The target is type III pantothenate kinase (CoaX) from Pseudoalteromonas translucida, which catalyses the first step of coenzyme A biosynthesis. The site considered here is a largely helical patch near its N-terminus, with both apolar and polar side chains.

Target sequence: MKLLIDVGNTSLKAKLWQNEQVQACDLNNLPWHAITHVIYACVGRSELLNAILAQAAFNSISCFEAKVTKTLGGLTCAYEHFNNLGIDRWLALIASFTLYPNKACIVVDAGTATTIDVLNCDGQHLGGWILPGLDLMTRSLTQNTQRVFDDENTPFTNQLGINTPNGLKNGALVATIGAINQAKPYLNDKNTQIIFAGGYGSLLQQQFKESIFDPMLVIKGLNYWYELDENSNKL

The binder is an antibody Fv, with its heavy chain (HC) and light chain (LC) each numbered sequentially.

Starting design: VH: EVQLVQSGAEVKKPGSSVKVSCKASGGTFSSYAISWVRQAPGQGLEWMGRIIPIFGTANYAQKFQGRVTITADESTSTAYMELSSLRSEDTAVYYCARDYYDSSGYYLDYWGQGTLVTVSS VL: NFMLTQPHSVSESPGKTVTISCTRSSGSIASNYVQWYQQRPGSAPTTVIYEDNQRPSGVPDRFSGSIDSSSNSASLTISGLKTEDEADYYCQSYDSSNHYVVFGGGTKLTVL

This is the structural model for those sequences.
Amino acid sequence: MKLLIDVGNTSLKAKLWQNEQVQACDLNNLPWHAITHVIYACVGRSELLNAILAQAAFNSISCFEAKVTKTLGGLTCAYEHFNNLGIDRWLALIASFTLYPNKACIVVDAGTATTIDVLNCDGQHLGGWILPGLDLMTRSLTQNTQRVFDDENTPFTNQLGINTPNGLKNGALVATIGAINQAKPYLNDKNTQIIFAGGYGSLLQQQFKESIFDPMLVIKGLNYWYELDENSNKL
Amino acid sequence: EVQLVQSGAEVKKPGSSVKVSCKASGGTFSSYAISWVRQAPGQGLEWMGRIIPIFGTANYAQKFQGRVTITADESTSTAYMELSSLRSEDTAVYYCARDYYDSSGYYLDYWGQGTLVTVSS
Amino acid sequence: NFMLTQPHSVSESPGKTVTISCTRSSGSIASNYVQWYQQRPGSAPTTVIYEDNQRPSGVPDRFSGSIDSSSNSASLTISGLKTEDEADYYCQSYDSSNHYVVFGGGTKLTVL
């Protein structure tokens, strides 16, 4: 089995991969004797990641760090300076390309930031957008204006607000929906798949018929990255 | 800031054991490795071993294999080094250090103040 | 399973440049990162160079590290030598086969 690790700015997510499925794991009780590979992505320093890599080395387990490349297995990165694309965005594209072959995709990761990436049916990444995430949109106004306030019990909806918390929350959601809708004209394919990931991915998915929420999209991307990268290196 | 505070100096007789503590503050104790390094009077640095507390994995230098035991207690953020069957040549200052690993090696970035262990009859 | 060999002592005048060598006995010096530690009498060691040539925050830029694959050695260079640089210096590397930390024998730097 493989150990898949996604290190963000504030947290580390770890999962096992076996039988083409993502499985939960407990870092305090990892089956080191059964782990054959450690595949990871890291956007910063993590003492916990370093401990995991040290343990893997002690057990003679190979470790592989995912990197952005201009091309991978038929997928092409839109960025001229491809190293400037976030690794999490690249992994989400890899997963979408692999899971939905021959489909145009709009890939939305709704975390601390909301990222929107456009992938055509030929595997060409066309580019994308970075927006503040829903919480960051609301905080930017409450922290930088005197009369805008929040109520943490007020939900995000797509309705007009008739009080300040509703106006704030619903405005953030509507702006995000609008940005996603503006991605559609870049694809001339009626068979476009919209894919949501991240903490607000389920909420956004509910706003789009026939869309998919995949909370493990980036983690699956790590596994597919490894499979595609290994095949390229064997040639 | 990571800080490592060690237990006080000890005087021991040959054949006995010593257990030195190393209490960590700052950072997340379970998330980093601790090494033990000793230095005999007028001599160089000698690595004894390491523990990775979250996994309970200890690794010892061959010279100390069978005489050294390194442990950790996550609830108190404390690492321990126990050396048995003490001899006069075990007289040294014993340091703990935070042990940073990457794929190309280990880097000891924070050191404890040292603990003098004297073995005499 | 390798040793790191340093000169026992080096000396130089204030304002001059000194270089301390660290030679690996078997395998390539370039296979694993080399660190350098400074130790004053009665004190714990402190890092002056990590990952071959990187300086921790607070270490003056007159400290530099380098690797020479042809001589299979690492070097610590201290330019603009000051009396406060008088200390023992240790190189350190990693034995990836046995997972050991390996120290050099140490070099006493005297500033005359």
């Amino acid at each position: 089995m493989k150990l898949l690790i996604d290190v963000g700015n504030t947290s580390l997510k770890a999962k096992l991969w076996q039988n083409e499925q993502v499985q939960a794991c407990d870092l305090n009780n990892l089956p080191w004797h059964a782990i054959t590979h450690v595949i990871y992505a890291c956007v910063g320093r993590s003492e916990l990641l370093n401990a995991i890599l040290a343990q893997a080395a002690f057990n003679s387990i190979s470790c592989f760090e995912a990197k952005v490349t201009k091309t991978l297995g038929g997928l092409t990165c839109a960025y001229e300076h491809f190293n400037n694309l976030g690794i999490d965005r690249w992994l989400a594209l890899i997963a979408s390309f692999t899971l939905y072959p021959n489909k145009a995709c709009i890939v939305v990761d709704a975390g601390t930031a909301t990222t929107i990436d456009v992938l055509n049916c030929d595997g060409q990444h066309l580019g994308g957008w970075i927006l503040p995430g829903l919480d960051l949109m609301t905080r930017s106004l409450t922290q930088n204006t005197q009369r805008v306030f929040d109520d943490e019990n007020t939900p995000f909806t797509n309705q007009l607000g008739i009080n300040t918390p509703n106006g704030l929350k619903n405005g953030a959601l509507v702006a995000t929906i609008g940005a996603i809708n503006q991605a559609k004209p870049y694809l001339n394919d009626k068979n476009t798949q919209i894919i949501f990931a991240g903490g607000y991915g389920s909420l956004l998915q509910q706003q789009f018929k026939e869309s998919i929420f995949d909370p493990m999209l980036v983690i699956k991307g790590l596994n597919y990255w490894y499979e595609l990268d290994e095949n390229s290196n064997k040639l | 800031e990571v800080q490592l505070v060690q237990s006080g100096a000890e005087v021991k007789k040959p054949g006995s054991s010593v257990k030195v503590s190393c209490k960590a503050s700052g950072g997340t104790f379970s998330s980093y490795a601790i090494s033990w390094v000793r230095q005999a009077p007028g001599q160089g640095l000698e690595w004894m071993g390491r523990i990775i507390p979250i996994f309970g994995t200890a690794n010892y230098a061959q010279k100390f294999q069978g005489r050294v035991t390194i442990t950790a207690d996550e609830s108190t953020s404390t690492a321990y080094m126990e050396l048995s069957s003490l001899r006069s040549e075990d007289t040294a200052v014993y340091y703990c250090a935070r042990d940073y690993y990457d794929s190309s090696g280990y880097y000891l970035d924070y050191w404890g103040q040292g603990t003098l262990v004297t073995v005499s009859s | 399973n390798f040793m790191l060999t340093q000169p026992h002592s080096v000396s130089e005048s204030p304002g001059k440049t000194v270089t301390i060598s660290c030679t690996r006995s078997s395998g390539s010096i370039a296979s694993n990162y080399v660190q350098w530690y400074q130790q004053r009498p009665g004190s714990a060691p402190t890092t002056v160079i990590y990952e071959d040539n990187q300086r921790p925050s607070g270490v003056p830029d007159r400290f530099s590290g380098s690797i020479d694959s042809s001589s299979n050695s690492a070097s610590l260079t201290i330019s603009g030598l000051k009396t406060e640089d008088e200390a023992d210096y240790y190189c350190q590397s990693y034995d990836s086969s046995n997972h050991y930390v390996v120290f050099g024998g140490g070099t006493k730097l005297t500033v005359l």

All structures here are predicted, and every statement about binding rests on a computed assessment of the interface rather than on measurement. The starting Fv has no reliable placement on the target. Each round modifies the best design so far.

Round 1 changes HC serine 31 to histidine in CDR-H1 and HC phenylalanine 55 to leucine in CDR-H2. The pair is predicted to impair binding. Neither parent nor variant docks convincingly, so no contact can explain the result.

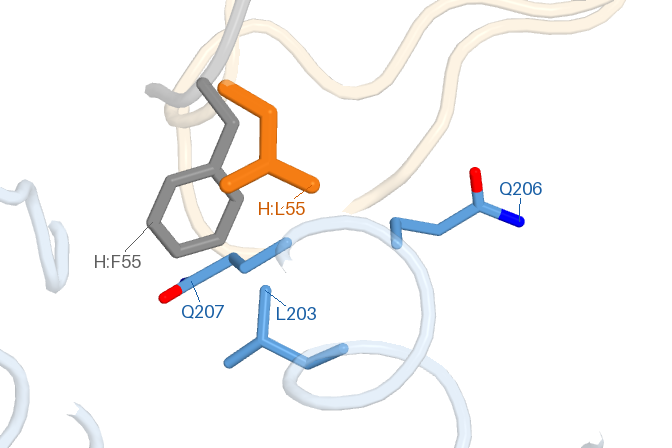
HC phenylalanine 55 to leucine, with the old binder overlaid on the new pose, shows the old side chain in gray, the new in orange, and target Leu203, Gln206 and Gln207 in blue. These views use one predicted model apiece and draw its polar contacts as dashes; the text goes by what most predictions agree on, which may be fewer bonds.

Round 2 combines HC serine 30 to isoleucine in CDR-H1 with HC arginine 50 to valine in CDR-H2, and is predicted to be deleterious. Two polar side chains become branched and apolar, but the placement stays uncertain.

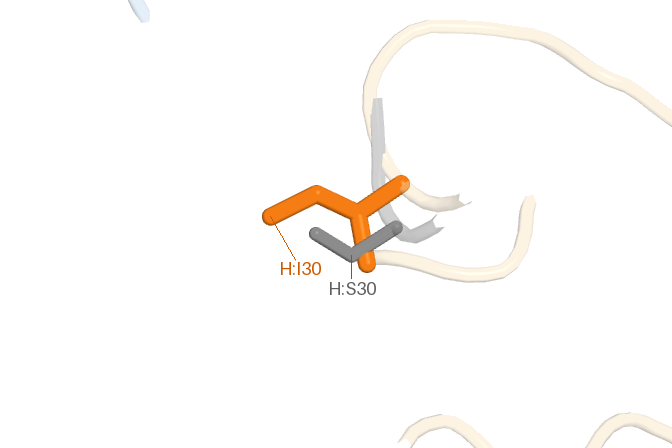
HC serine 30 to isoleucine is shown with the old binder overlaid on the new pose and no target residue nearby.

In round 3, HC arginine 50 to tryptophan alone is predicted to impair binding. Exchanging the positive charge for a large aromatic ring yields no dependable interface.

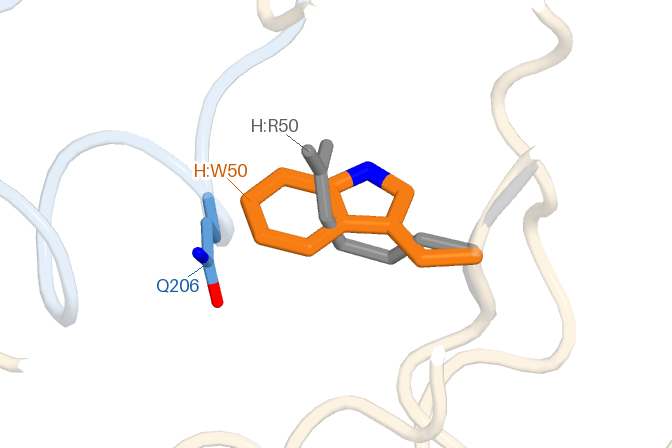
HC arginine 50 to tryptophan appears near target Gln206, with the old binder overlaid on the new pose.

Round 4 joins HC arginine 50 to valine with two CDR-H3 substitutions, HC tyrosine 100 to arginine and HC leucine 108 to phenylalanine. The set is predicted to be deleterious. The complex is too uncertain to show why, and the starting Fv remains the best design so far.

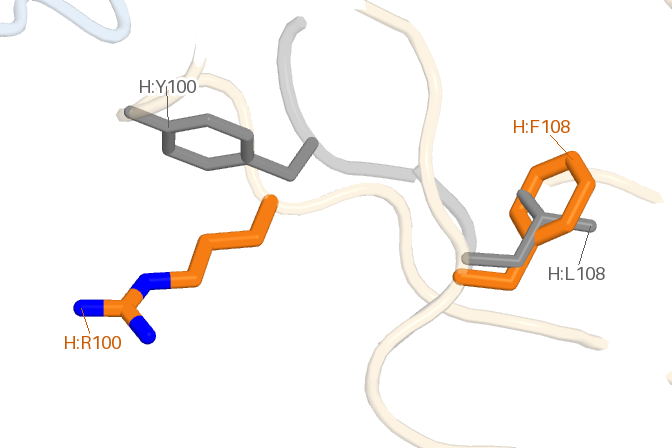
HC tyrosine 100 to arginine and leucine 108 to phenylalanine are shown with the old binder overlaid on the new pose and no target residue nearby.

Round 5 pairs HC alanine 33 to valine in CDR-H1 with HC arginine 50 to valine. Together they are predicted to improve binding. A defined interface emerges, in which HC Val33 rests against target Ala51 and Ala54, and HC Val50 meets target Phe58. These target residues line one face of a helix, where the small alanines plausibly leave room for a branched side chain and the phenyl ring offers an apolar partner. Since HC Val50 also appears in two unfavorable variants, the gain probably involves HC Val33 or the combination. Both valines are carried forward.

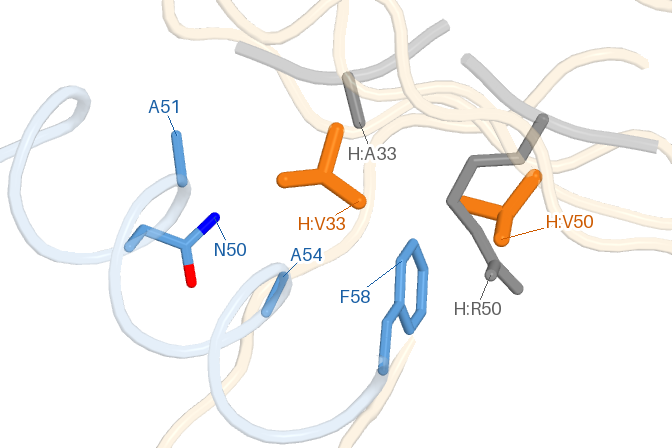
HC alanine 33 to valine and arginine 50 to valine are shown with target Asn50, Ala51, Ala54 and Phe58.

Round 6 changes HC valine 33 to alanine and HC tyrosine 100 to tryptophan, and is predicted to impair binding. In the parent, HC Val33 covers the two target alanines and HC Tyr100 lies against target Arg45; the variant has no reliable placement. Either the smaller side chain or the larger ring could be responsible.

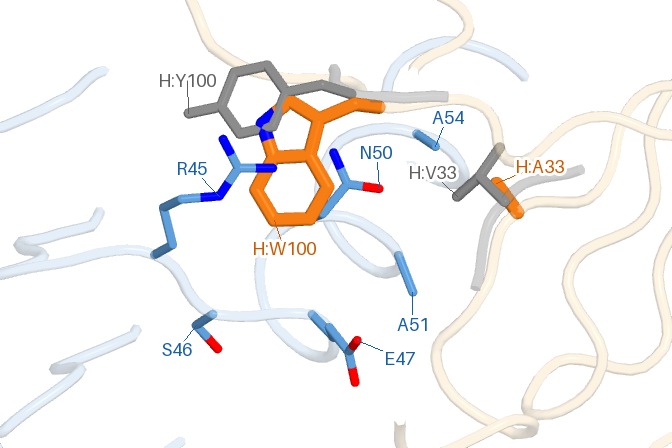
HC valine 33 to alanine and tyrosine 100 to tryptophan appear with target Arg45, Glu47, Asn50, Ala51 and Ala54.

In round 7, HC valine 33 to alanine accompanies HC asparagine 59 to tyrosine in CDR-H2. The result is predicted to be strongly deleterious. Both original residues touch the target helix, HC Asn59 at Phe58, and altering them together leaves the docking uncertain.

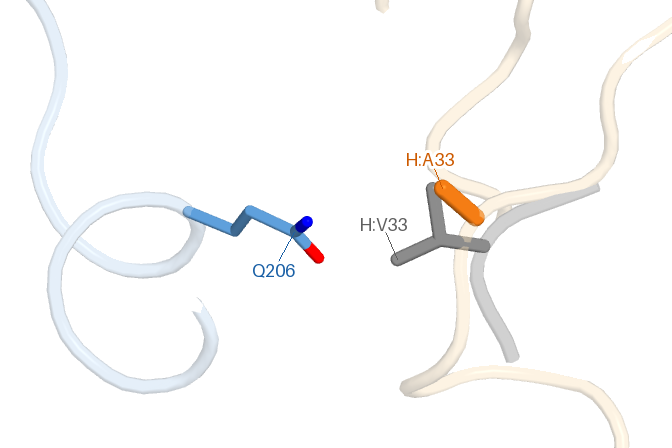
HC valine 33 to alanine appears near target Gln206, with the old binder overlaid on the new pose.

Round 8, HC valine 33 to alanine with HC valine 50 to isoleucine, is predicted to impair binding severely. The defined fit against target Ala51, Ala54 and Phe58 disappears. Extra bulk at one position apparently cannot replace bulk removed at the other.

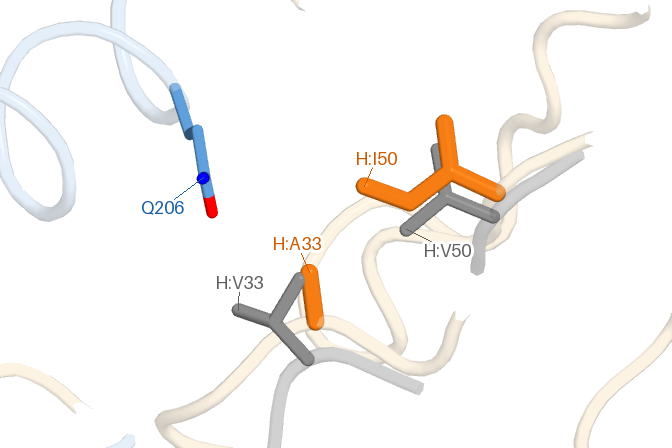
HC valine 33 to alanine and valine 50 to isoleucine appear with target Gln206, the old binder overlaid on the new pose.

Round 9 changes HC tyrosine 106 to phenylalanine and HC leucine 108 to phenylalanine, both in CDR-H3. This is predicted to improve binding greatly. Neither position touches the target consistently before or after, so direct contacts do not explain the gain. Removing a hydroxyl and adding a ring may alter how the loop packs within the Fv. Both substitutions are kept.

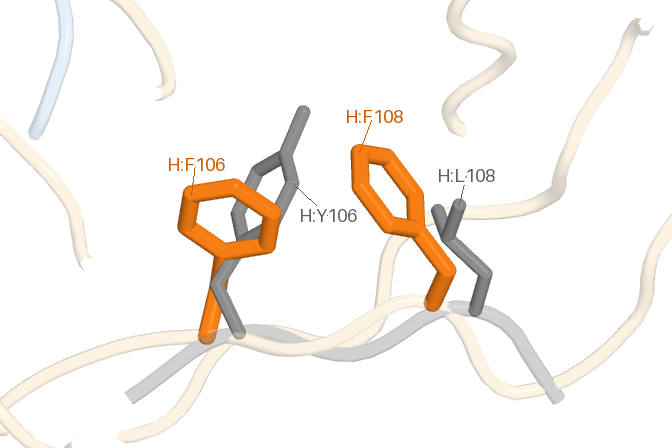
HC tyrosine 106 to phenylalanine and leucine 108 to phenylalanine are shown with no target residue close enough to draw.

Round 10 combines HC serine 30 to arginine with HC valine 33 to alanine, and is predicted to be highly deleterious. HC Ser30 has no lasting target contact to lose, whereas HC Val33 sits on target Ala51 and Ala54. The docking again becomes unreliable, as in the earlier returns to alanine. That pattern suggests a role for the valine, although a second substitution accompanies each case.

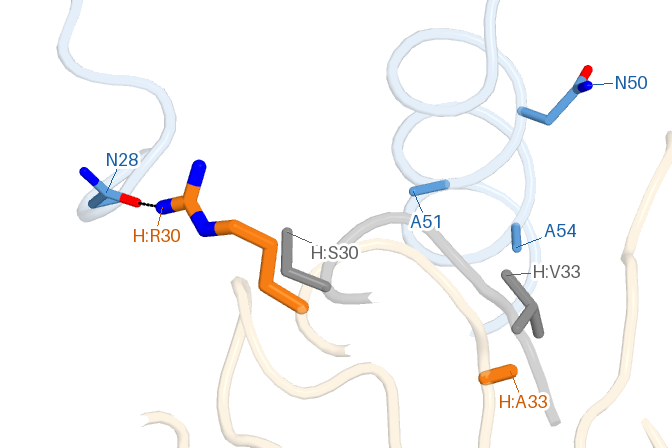
HC serine 30 to arginine and valine 33 to alanine appear with target Asn28, Asn50, Ala51 and Ala54.

Round 11 changes HC asparagine 59 to phenylalanine, HC tyrosine 101 to tryptophan in CDR-H3, and LC histidine 99 to phenylalanine in CDR-L3. The combination is predicted to be roughly neutral. Where HC Asn59 only grazes target Phe58, the new ring lies against both Gln55 and Phe58. HC Trp101 keeps the tyrosine's backbone hydrogen bond to target Asn50 and its packing with Leu53, Ala54 and Ala57, and also reaches Phe58.

LC Phe99 contacts target Phe58, Asn59 and Ser60, but cannot make the histidine's hydrogen bonds to Ser60 and the Ala57 backbone. Added packing may simply offset lost polar bonds, though contacts also shift elsewhere. None of the three is kept.

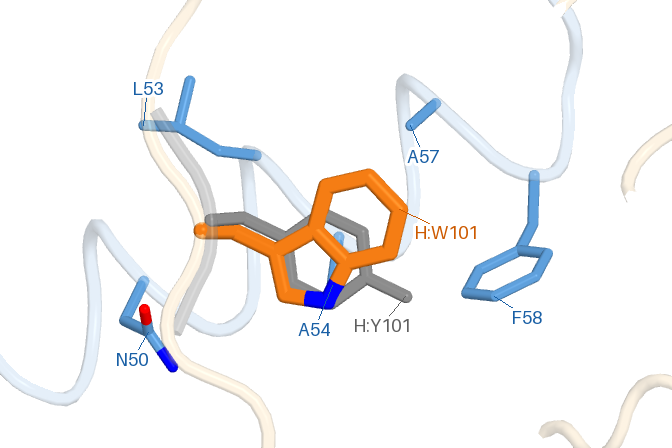
HC tyrosine 101 to tryptophan is shown with target Asn50, Leu53, Ala54, Ala57 and Phe58.

In round 12, HC serine 31 to threonine and HC aspartate 99 to glycine, the latter in CDR-H3, are together predicted to be beneficial. HC Ser31 touches only target Glu47, while threonine, with its extra methyl group, also reaches Leu48 and Ala51. Glycine gives up the aspartate's backbone hydrogen bond to target Asn50 and makes no persistent contact.

The surroundings readjust: HC Phe55 gains target Leu30, HC Asn59 hydrogen-bonds to target Gln55, and HC Val33 trades target Ala51 for Phe58, while HC Thr28 and Tyr32 release target Glu47. The benefit could come from closer packing, a freer loop or both. Both substitutions are retained.

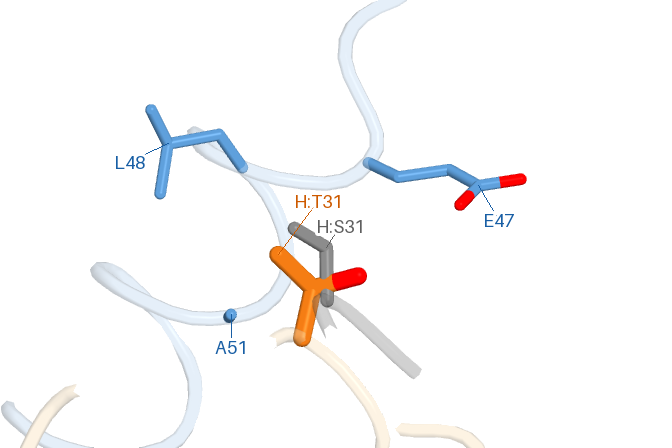
HC serine 31 to threonine is shown with target Glu47, Leu48 and Ala51.

Round 13 changes LC tyrosine 94 to phenylalanine in CDR-L3 and is predicted to improve binding slightly. Either ring lies against target Phe58, which HC Val33 now ceases to touch. The hydroxyl seems dispensable beside this apolar partner, and removing it may lower the cost of shedding water. This variant becomes the best design so far.

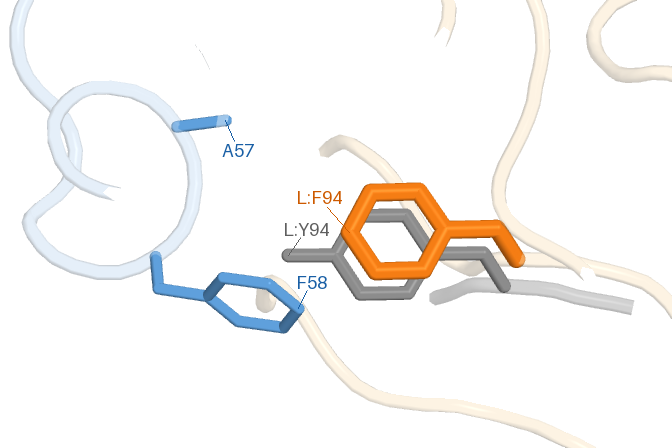
LC tyrosine 94 to phenylalanine appears beside target Ala57 and Phe58.

Round 14 introduces HC tyrosine 101 to glutamine and HC phenylalanine 106 to isoleucine. The pair is predicted to be deleterious. HC Gln101 keeps target Ala54 and Ala57, adds Phe58 and forms a main-chain hydrogen bond with Ala54, but loses Leu53. HC Phe106 by now touches target Phe58, a contact that isoleucine does not sustain. Among other shifts, HC Phe55 loses target Leu30 and Trp32. New hydrogen bonds, including some from CDR-H1, apparently do not repay the lost aromatic packing, and the variant is set aside.

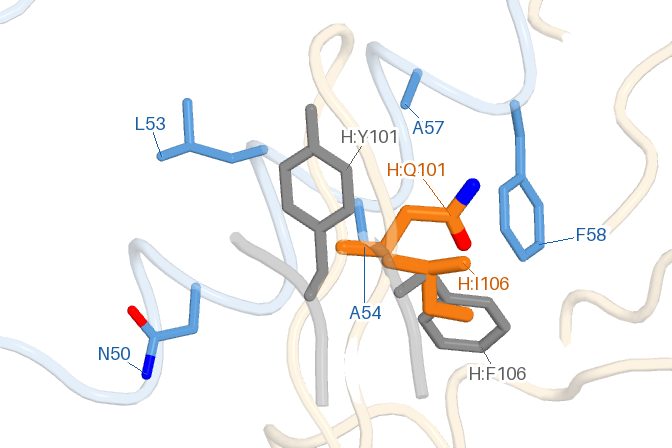
HC tyrosine 101 to glutamine and phenylalanine 106 to isoleucine appear with target Asn50, Leu53, Ala54, Ala57 and Phe58.

Round 15 changes HC isoleucine 52 to asparagine in CDR-H2 and HC tyrosine 100 to serine, and is predicted to impair binding sharply. HC Ile52 nestles against target Ala51, Ala54 and Gln55, whereas HC Tyr100 only brushes target Arg45 and Asn50. The variant has no dependable placement. An amide facing the apolar helix surface is a plausible cause, though the serine may contribute. Neither substitution is kept.

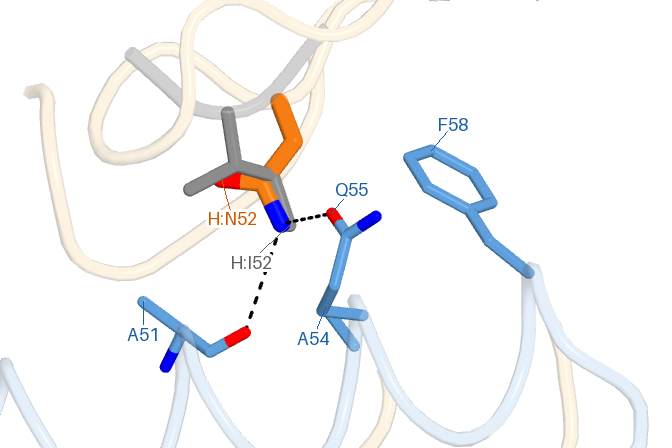
HC isoleucine 52 to asparagine is shown with target Ala51, Ala54, Gln55 and Phe58.

The best design overall comes from round 13. It carries HC Thr31, Val33, Val50, Gly99, Phe106 and Phe108, together with LC Phe94. It is predicted to bind far better than the starting Fv, and its interface is modelled with moderate confidence.

Final design: VH: EVQLVQSGAEVKKPGSSVKVSCKASGGTFSTYVISWVRQAPGQGLEWMGVIIPIFGTANYAQKFQGRVTITADESTSTAYMELSSLRSEDTAVYYCARGYYDSSGFYFDYWGQGTLVTVSS VL: NFMLTQPHSVSESPGKTVTISCTRSSGSIASNYVQWYQQRPGSAPTTVIYEDNQRPSGVPDRFSGSIDSSSNSASLTISGLKTEDEADYYCQSFDSSNHYVVFGGGTKLTVL

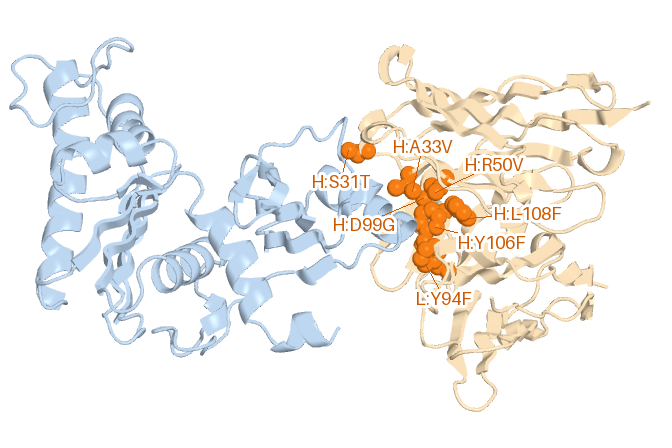
The final complex shows the target in pale blue and the binder in pale orange, with side chains that differ from the start as orange spheres.

For this target, the predictions favor an apolar surface fitted to the helix face running from Ala51 through Ala54 to Phe58. Target Phe58 is the focus, surrounded by HC Val50 and the rings of HC Trp47, HC Phe106 and LC Phe94. Along the helix, they favor branched side chains at HC Thr31 and Ile52, and aromatic ones at HC Tyr101, over target Leu53 and Ala57, and HC Phe55, beside target Leu30 and Trp32. Valine at HC 33 and phenylalanine at HC 108 accompany predicted gains, although neither is among the final design's main contacts.

At the end of the helix, HC Asn59 and LC His99 supply hydrogen bonds, and a variant with phenylalanine at both offers no predicted advantage. The changes to avoid, each seen only alongside another substitution, are shrinking HC Val33 to alanine, making HC Ile52 polar, and removing the rings at HC 101 and 106.